# A nanobody against a Paenibacillus YCII-related protein

The starting design is a nanobody that sits on its target, a YCII-related domain-containing protein from Paenibacillus, using all three CDR loops and a little of its framework.

Target sequence: MSDKQEFIYVIRLQPAYVDRSTWTDRENTIVEEHFQYLLQLKEAGELILAGRTETYDEKTFGIVILRVDNELEARLIMEQDPAVSSQLMISELYPYRIAVM

Starting nanobody: EVQLVESGGGVVQPGGSLRLSCAASGFTFSRYVMYWYRQAAGIERELIASILSSGITKYVDSVKGRFTISRDNSENTMYLQMNSLRAEDTGLYYCATATISGGELYIVWGQGTLVTVSS

Backbone model:
């Protein structure tokens, strides 16, 4: 507990999915699964905060802030996120420091 | 270094077919979504097809039913089979993939291969 580390991963829509008017049930289902995944991370005590910008254009992005034991664990969490594993979104993980909450 | 090299472009009559290839290196190809874009003279590049690692594809309406994107992950190669070609398909064809660095999305481009559809 006291030795946990903080990480952030950033997610952005793949170019093929930026235009949401082209989404099918597949893409909409993935987003719902992604939300449920984030709720599961919160219940497990691994998620600090998740959110997204509300620009709804090609510049929109989401963030997920984690507190976990190490970078490997954070990377596995990110890669198992349905938004990432489905390739609806592309992601990158960074070590992070929460300065103010 | 990520590198993408297209080949297979040429001159073809309307109604004809061409098969484009994209040889990829410098990244784990099998883990990336791959794209074909095209650019007609004086116009911005247009995304026309995508293929996920799983093989799930997506096309713009103007090429649906005529073009087929595919990939061979063991050979790090993506393909575009173009059938029933039309004059408006003339342009430079680029393979591409997306990456993220510093929180920003970037598209990595090949040099392009020219397709000319003319009678």

Residues are numbered sequentially along each chain, not by an antibody scheme. CDR3 lies against the target's strands, where binder I100 rests on target R12, I90, S91 and E92. CDR1 and CDR2 meet the target's Q14–Y17 loop and its Q87.

All structures and binding effects here are computed estimates that only experiments could confirm. Each mutant is built on the best design so far, called the reference, and compared with it.

## The edges of CDR3 and CDR2

What happens when E104K reverses a charge in CDR3? It is predicted to diminish binding greatly. The glutamate only grazes target R12, but a lysine would put like charges near each other. Repulsion is just an inference, since the mutant has no reliable modelled pose.

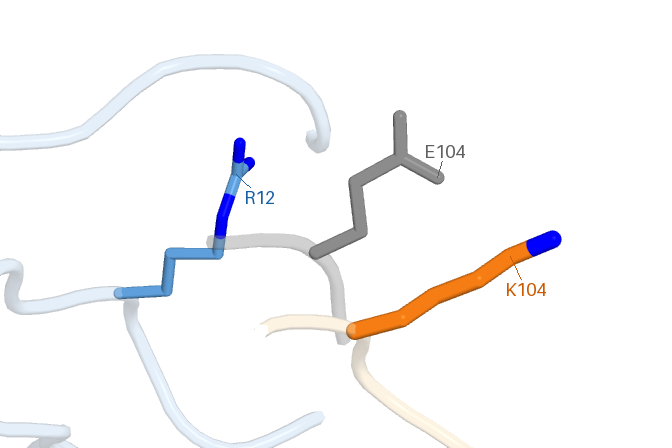
E104K laid onto the reference pose near target R12, with the old side chain gray, the new one orange and the target blue. Dashes in these pictures mark polar contacts in a single prediction; a bond that most other predictions lack is treated as absent in the text.

How does L52Q, a polar replacement in CDR2, fare? A large boost in binding is predicted, and this mutant becomes the reference. Leucine hardly engages the target, whereas glutamine hydrogen-bonds to target Y17 and R26 and rests against Q87. An amide seems to suit these polar neighbours, at least in this version of the binder.

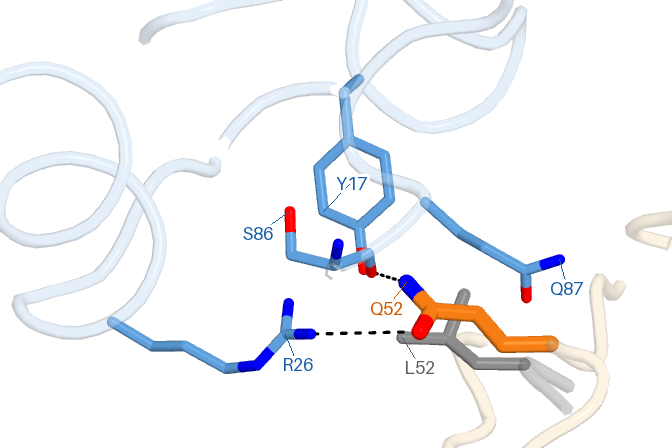
L52Q with target Y17, R26, S86 and Q87.

What does S101R do in CDR3? Predicted binding stays about the same, so serine is kept. Both side chains merely brush target Y94. Elsewhere, binder L47 gains contact with target P15 and binder I100 with target V10, while binder L105 loses its packing against target R12.

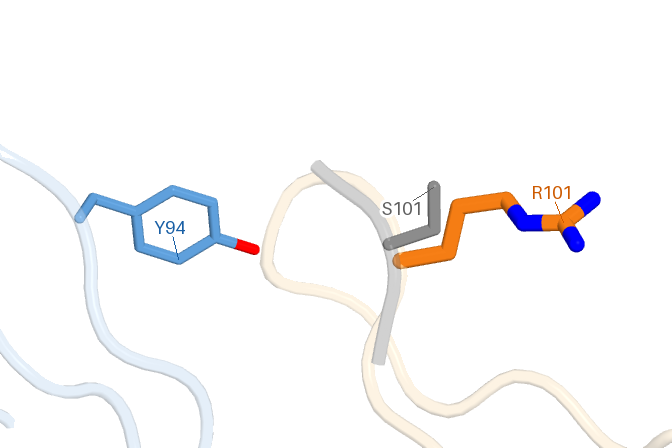
S101R beside target Y94.

And next door, I100N? This mutation is predicted to diminish binding sharply, leaving no dependable pose. Isoleucine covers target I90 and neighbouring R12, S91 and E92. Asparagine is similar in size but polar, and is probably costly to bury there.

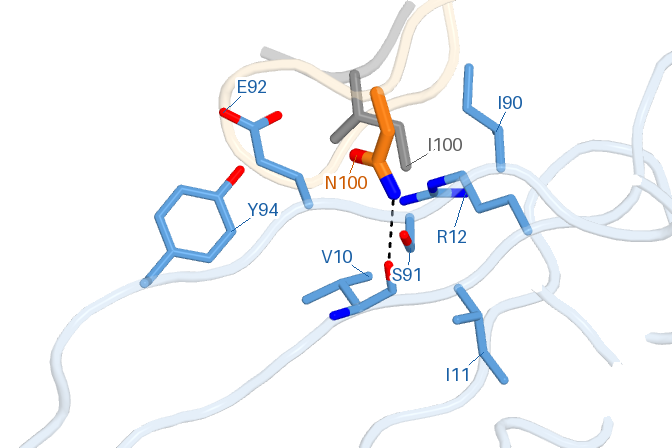
I100N with target V10, I11, R12, I90, S91, E92 and Y94.

## CDR2 and CDR1 against the target's loops

What comes of S50R in CDR2? Predicted binding is greatly diminished. The small serine just reaches target A16, so a long, charged arginine may lack room, although the mutant cannot be placed well enough to tell.

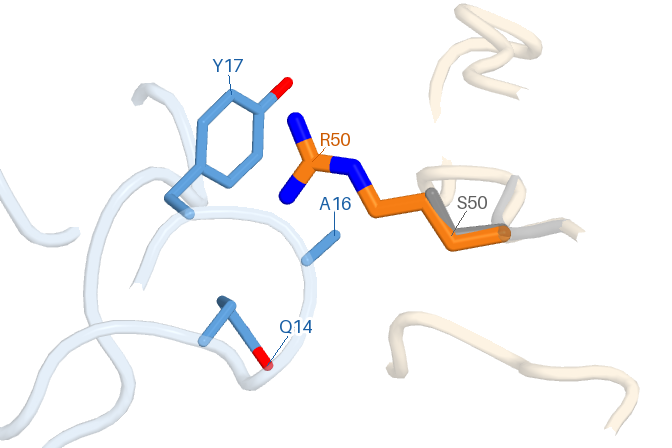
S50R laid onto the reference pose, with target Q14, A16 and Y17.

Suppose R31L makes a CDR1 position hydrophobic: what follows? It is predicted to diminish binding severely, with no trustworthy pose. Binder R31 forms a salt bridge with target E79 in the starting model, but in the reference it only bonds through its backbone to target Q87. Leucine could offer that bond too, so the contacts leave the loss unexplained.

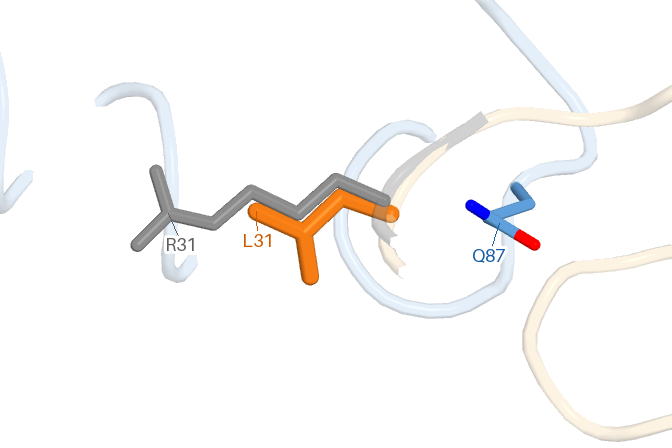
R31L laid onto the reference pose near target Q87.

## Around target I90 and Q87

What about T99K, which adds a positive charge to CDR3? It is predicted to boost binding and joins L52Q in the reference. Lysine, like threonine, only skims target I90. Binder L47 and L105 gain packing against target P15, so the benefit may be indirect.

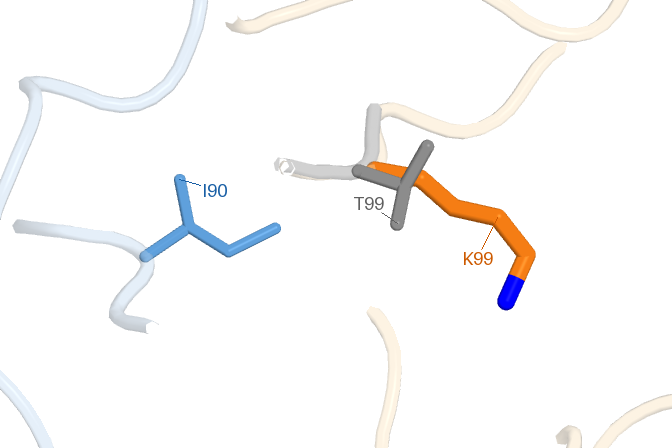
T99K beside target I90.

How does V33M/I100F, enlarging side chains in CDR1 and CDR3, compare? The pair is predicted to diminish binding and is dropped. Methionine keeps valine's contact with target Q14 but trades Q87 for Y17, while phenylalanine covers the same strand residues as isoleucine. Binder L47 and L105 also lose their hold on target P15. Added bulk may shift the fit, but neither mutation can be blamed alone.

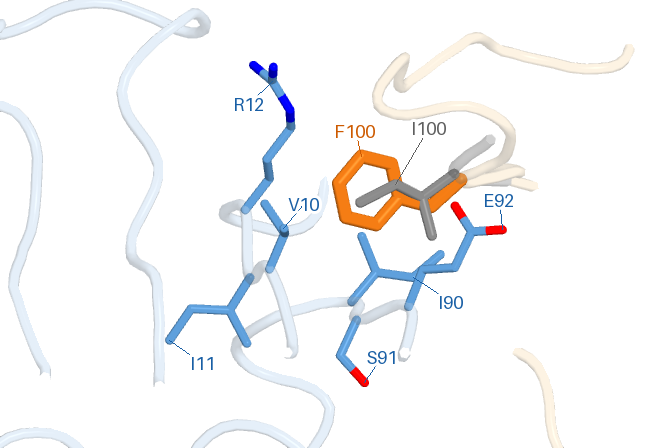
I100F with target V10, I11, R12, I90, S91 and E92.

What if Y32D replaces a CDR1 ring with an acid? Predicted binding is essentially unchanged, and tyrosine stays. Either residue makes only glancing contact with target Q87, which may explain the tolerance. Binder Q52 gains a hydrogen bond to the backbone of target S86, without evident benefit.

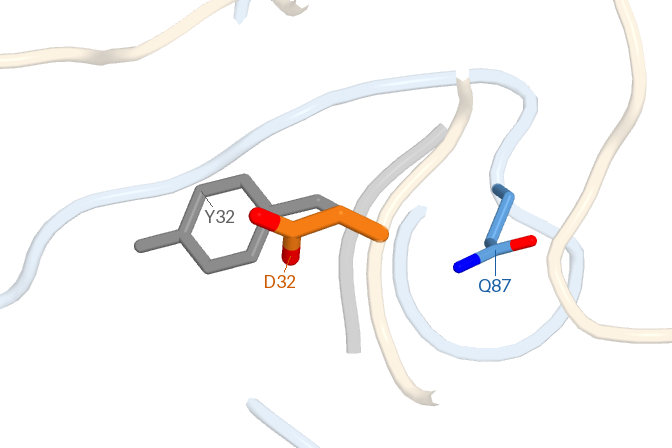
Y32D beside target Q87.

## CDR2 near target T22

Does K58R, exchanging one positive residue for another, matter? It is predicted to diminish binding. Lysine lies against target Y17 and hydrogen-bonds to T22 and the A16 backbone. Arginine keeps the Y17 and T22 contacts and adds a bond to the T22 backbone and a salt bridge with target E27, but gives up A16. That bond to the loop may be worth more than the additions.

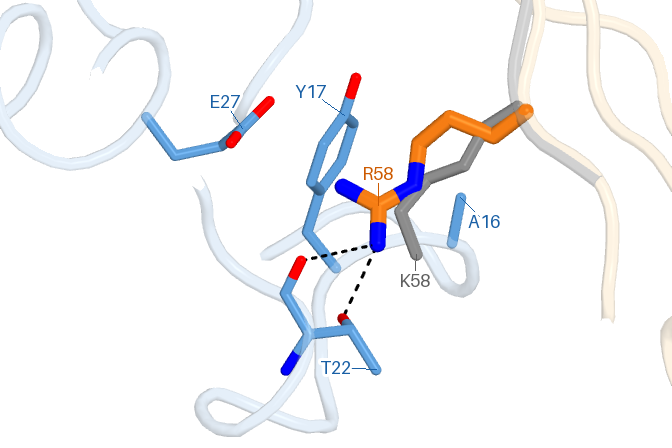
K58R with target A16, Y17, T22 and E27.

## The CDR3 turn

What is the effect of S101N/L105W? Together they are predicted to diminish binding greatly, and no convincing pose emerges. Serine lightly touches target E92 and Y94, while leucine nestles against target R12 and P15. Tryptophan may be too large, or asparagine may disturb the turn; this mutant cannot separate the two.

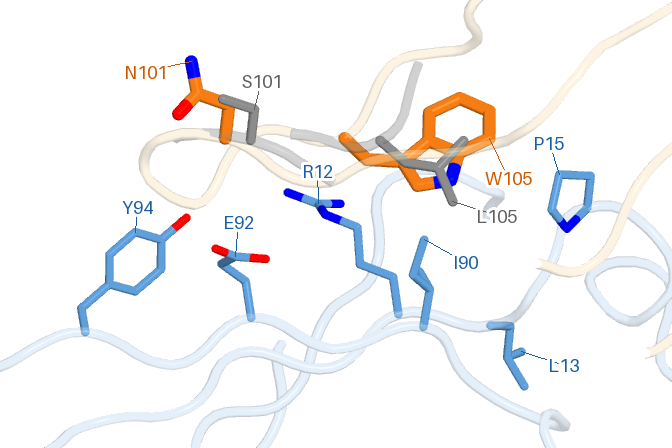
S101N/L105W with target R12, L13, P15, I90, E92 and Y94.

And S101P by itself? Predicted binding is steeply diminished, and the pose is uncertain. Since arginine is tolerated here, the likely problem is proline's constrained backbone. It could distort the turn where binder G102 and G103 hydrogen-bond to the target's strands.

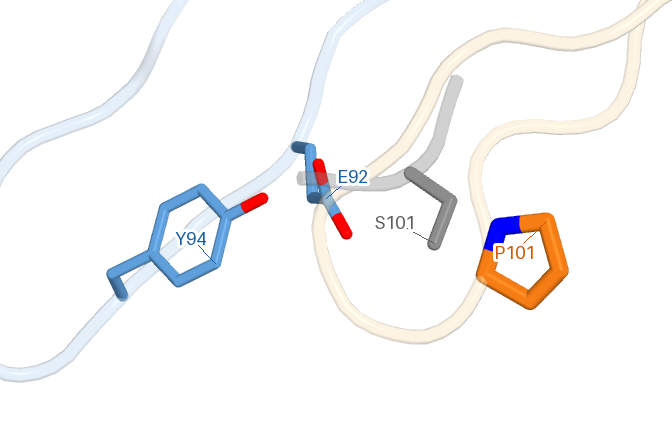
S101P laid onto the reference pose, with target E92 and Y94.

## Target Q87 and the Q14–Y17 loop

Where does R31Q/Q52L lead, changing CDR1 while restoring the original CDR2 leucine? It is predicted to boost binding and becomes the reference, with T99K retained. Binder Q31 keeps the backbone bond to target Q87, while L52 gives up the hydrogen bonds to target Y17 and R26. These contacts do not explain the gain. R31Q is never tested alone, and the value of glutamine at binder position 52 may depend on the rest of the sequence.

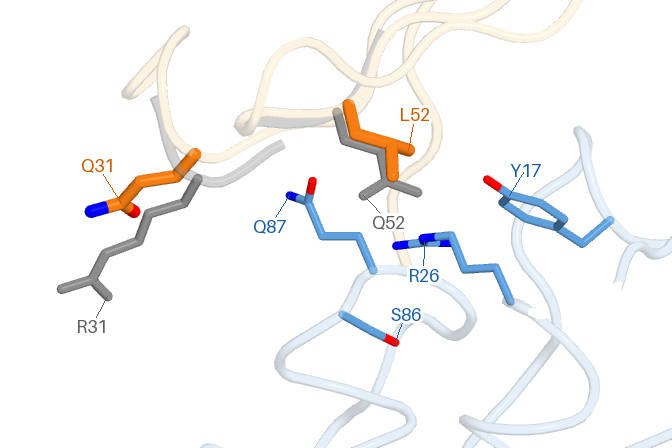
R31Q/Q52L with target Y17, R26, S86 and Q87.

How does CDR1 respond to Y35R? The mutation is predicted to diminish binding heavily. Tyrosine hydrogen-bonds to target Q14 and lays its ring against P15 and A16. Flexible, charged arginine probably cannot do both jobs, though there is no reliable pose to inspect.

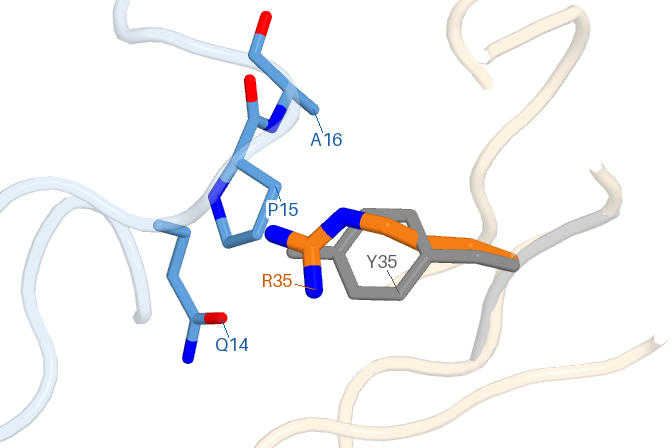
Y35R laid onto the reference pose, with target Q14, P15 and A16.

What of the opposite charge, Y35E? Predicted binding is again greatly diminished, with no settled pose. As both charges fare poorly, this stretch of the target's loop seems to favor a neutral ring with a polar tip.

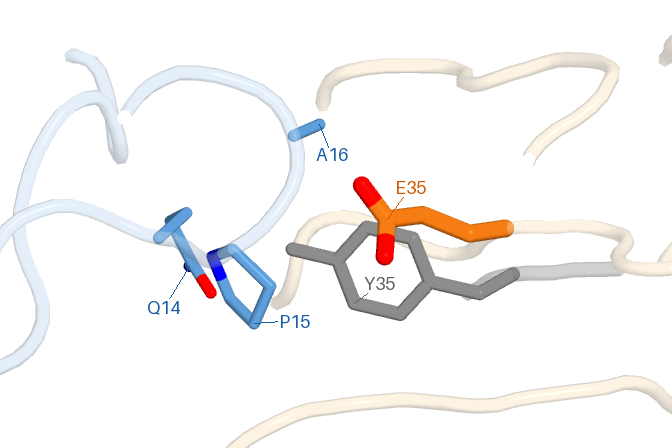
Y35E with target Q14, P15 and A16.

What does L52F, placing a ring in CDR2, bring? It is predicted to diminish binding. Phenylalanine presses against target Y17 and Q87, which leucine scarcely reaches. However, binder L47 loses contact with target A16, binder I56 with target R26, and binder G103 its backbone bond to target E92. The ring may improve its own fit by displacing the rest.

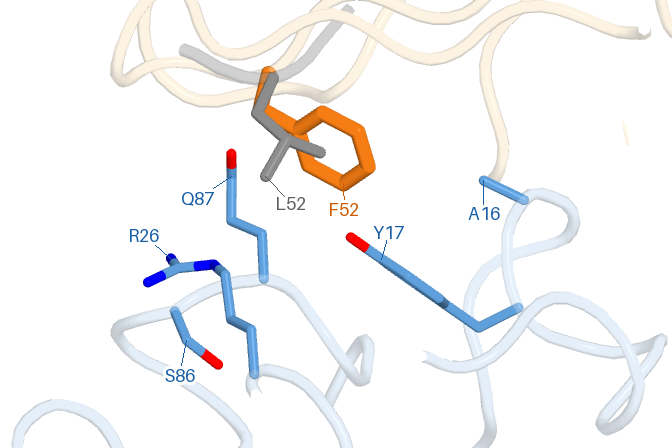
L52F with target A16, Y17, R26, S86 and Q87.

## The whole interface

The best design overall is R31Q/T99K, which is predicted to boost binding greatly over the start.

Final nanobody: EVQLVESGGGVVQPGGSLRLSCAASGFTFSQYVMYWYRQAAGIERELIASILSSGITKYVDSVKGRFTISRDNSENTMYLQMNSLRAEDTGLYYCATAKISGGELYIVWGQGTLVTVSS

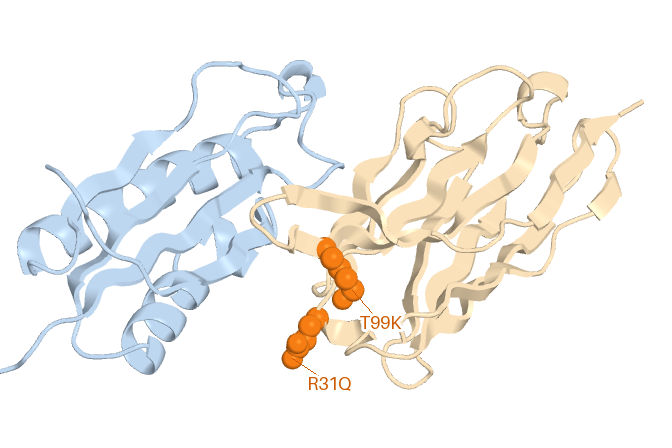
The final complex, with the target pale blue, the binder pale orange and the side chains changed by R31Q/T99K as orange spheres.

So what does this target want? Along its strands, the predictions favor a hydrophobic binder residue the size of I100, and a G102–G103 turn free to make backbone hydrogen bonds. At the target's Q14–Y17 loop, they favor the ring and hydroxyl of binder Y35, lysine at 58 and a small residue at 50, with V33, L47, A98 and L105 supplying modest nonpolar surfaces. Binder Q31 and S53 hold target Q87, and binder I56 rests on target R26.

At the binder's margins, the predictions favor a polar residue at 31, lysine at 99 and, depending on context, leucine or glutamine at 52. They disfavor charge at 35, asparagine at 100, proline at 101, lysine at 104 and extra bulk against the target's loop. New contacts alone do not ensure better predicted binding, so each should be weighed against what it displaces.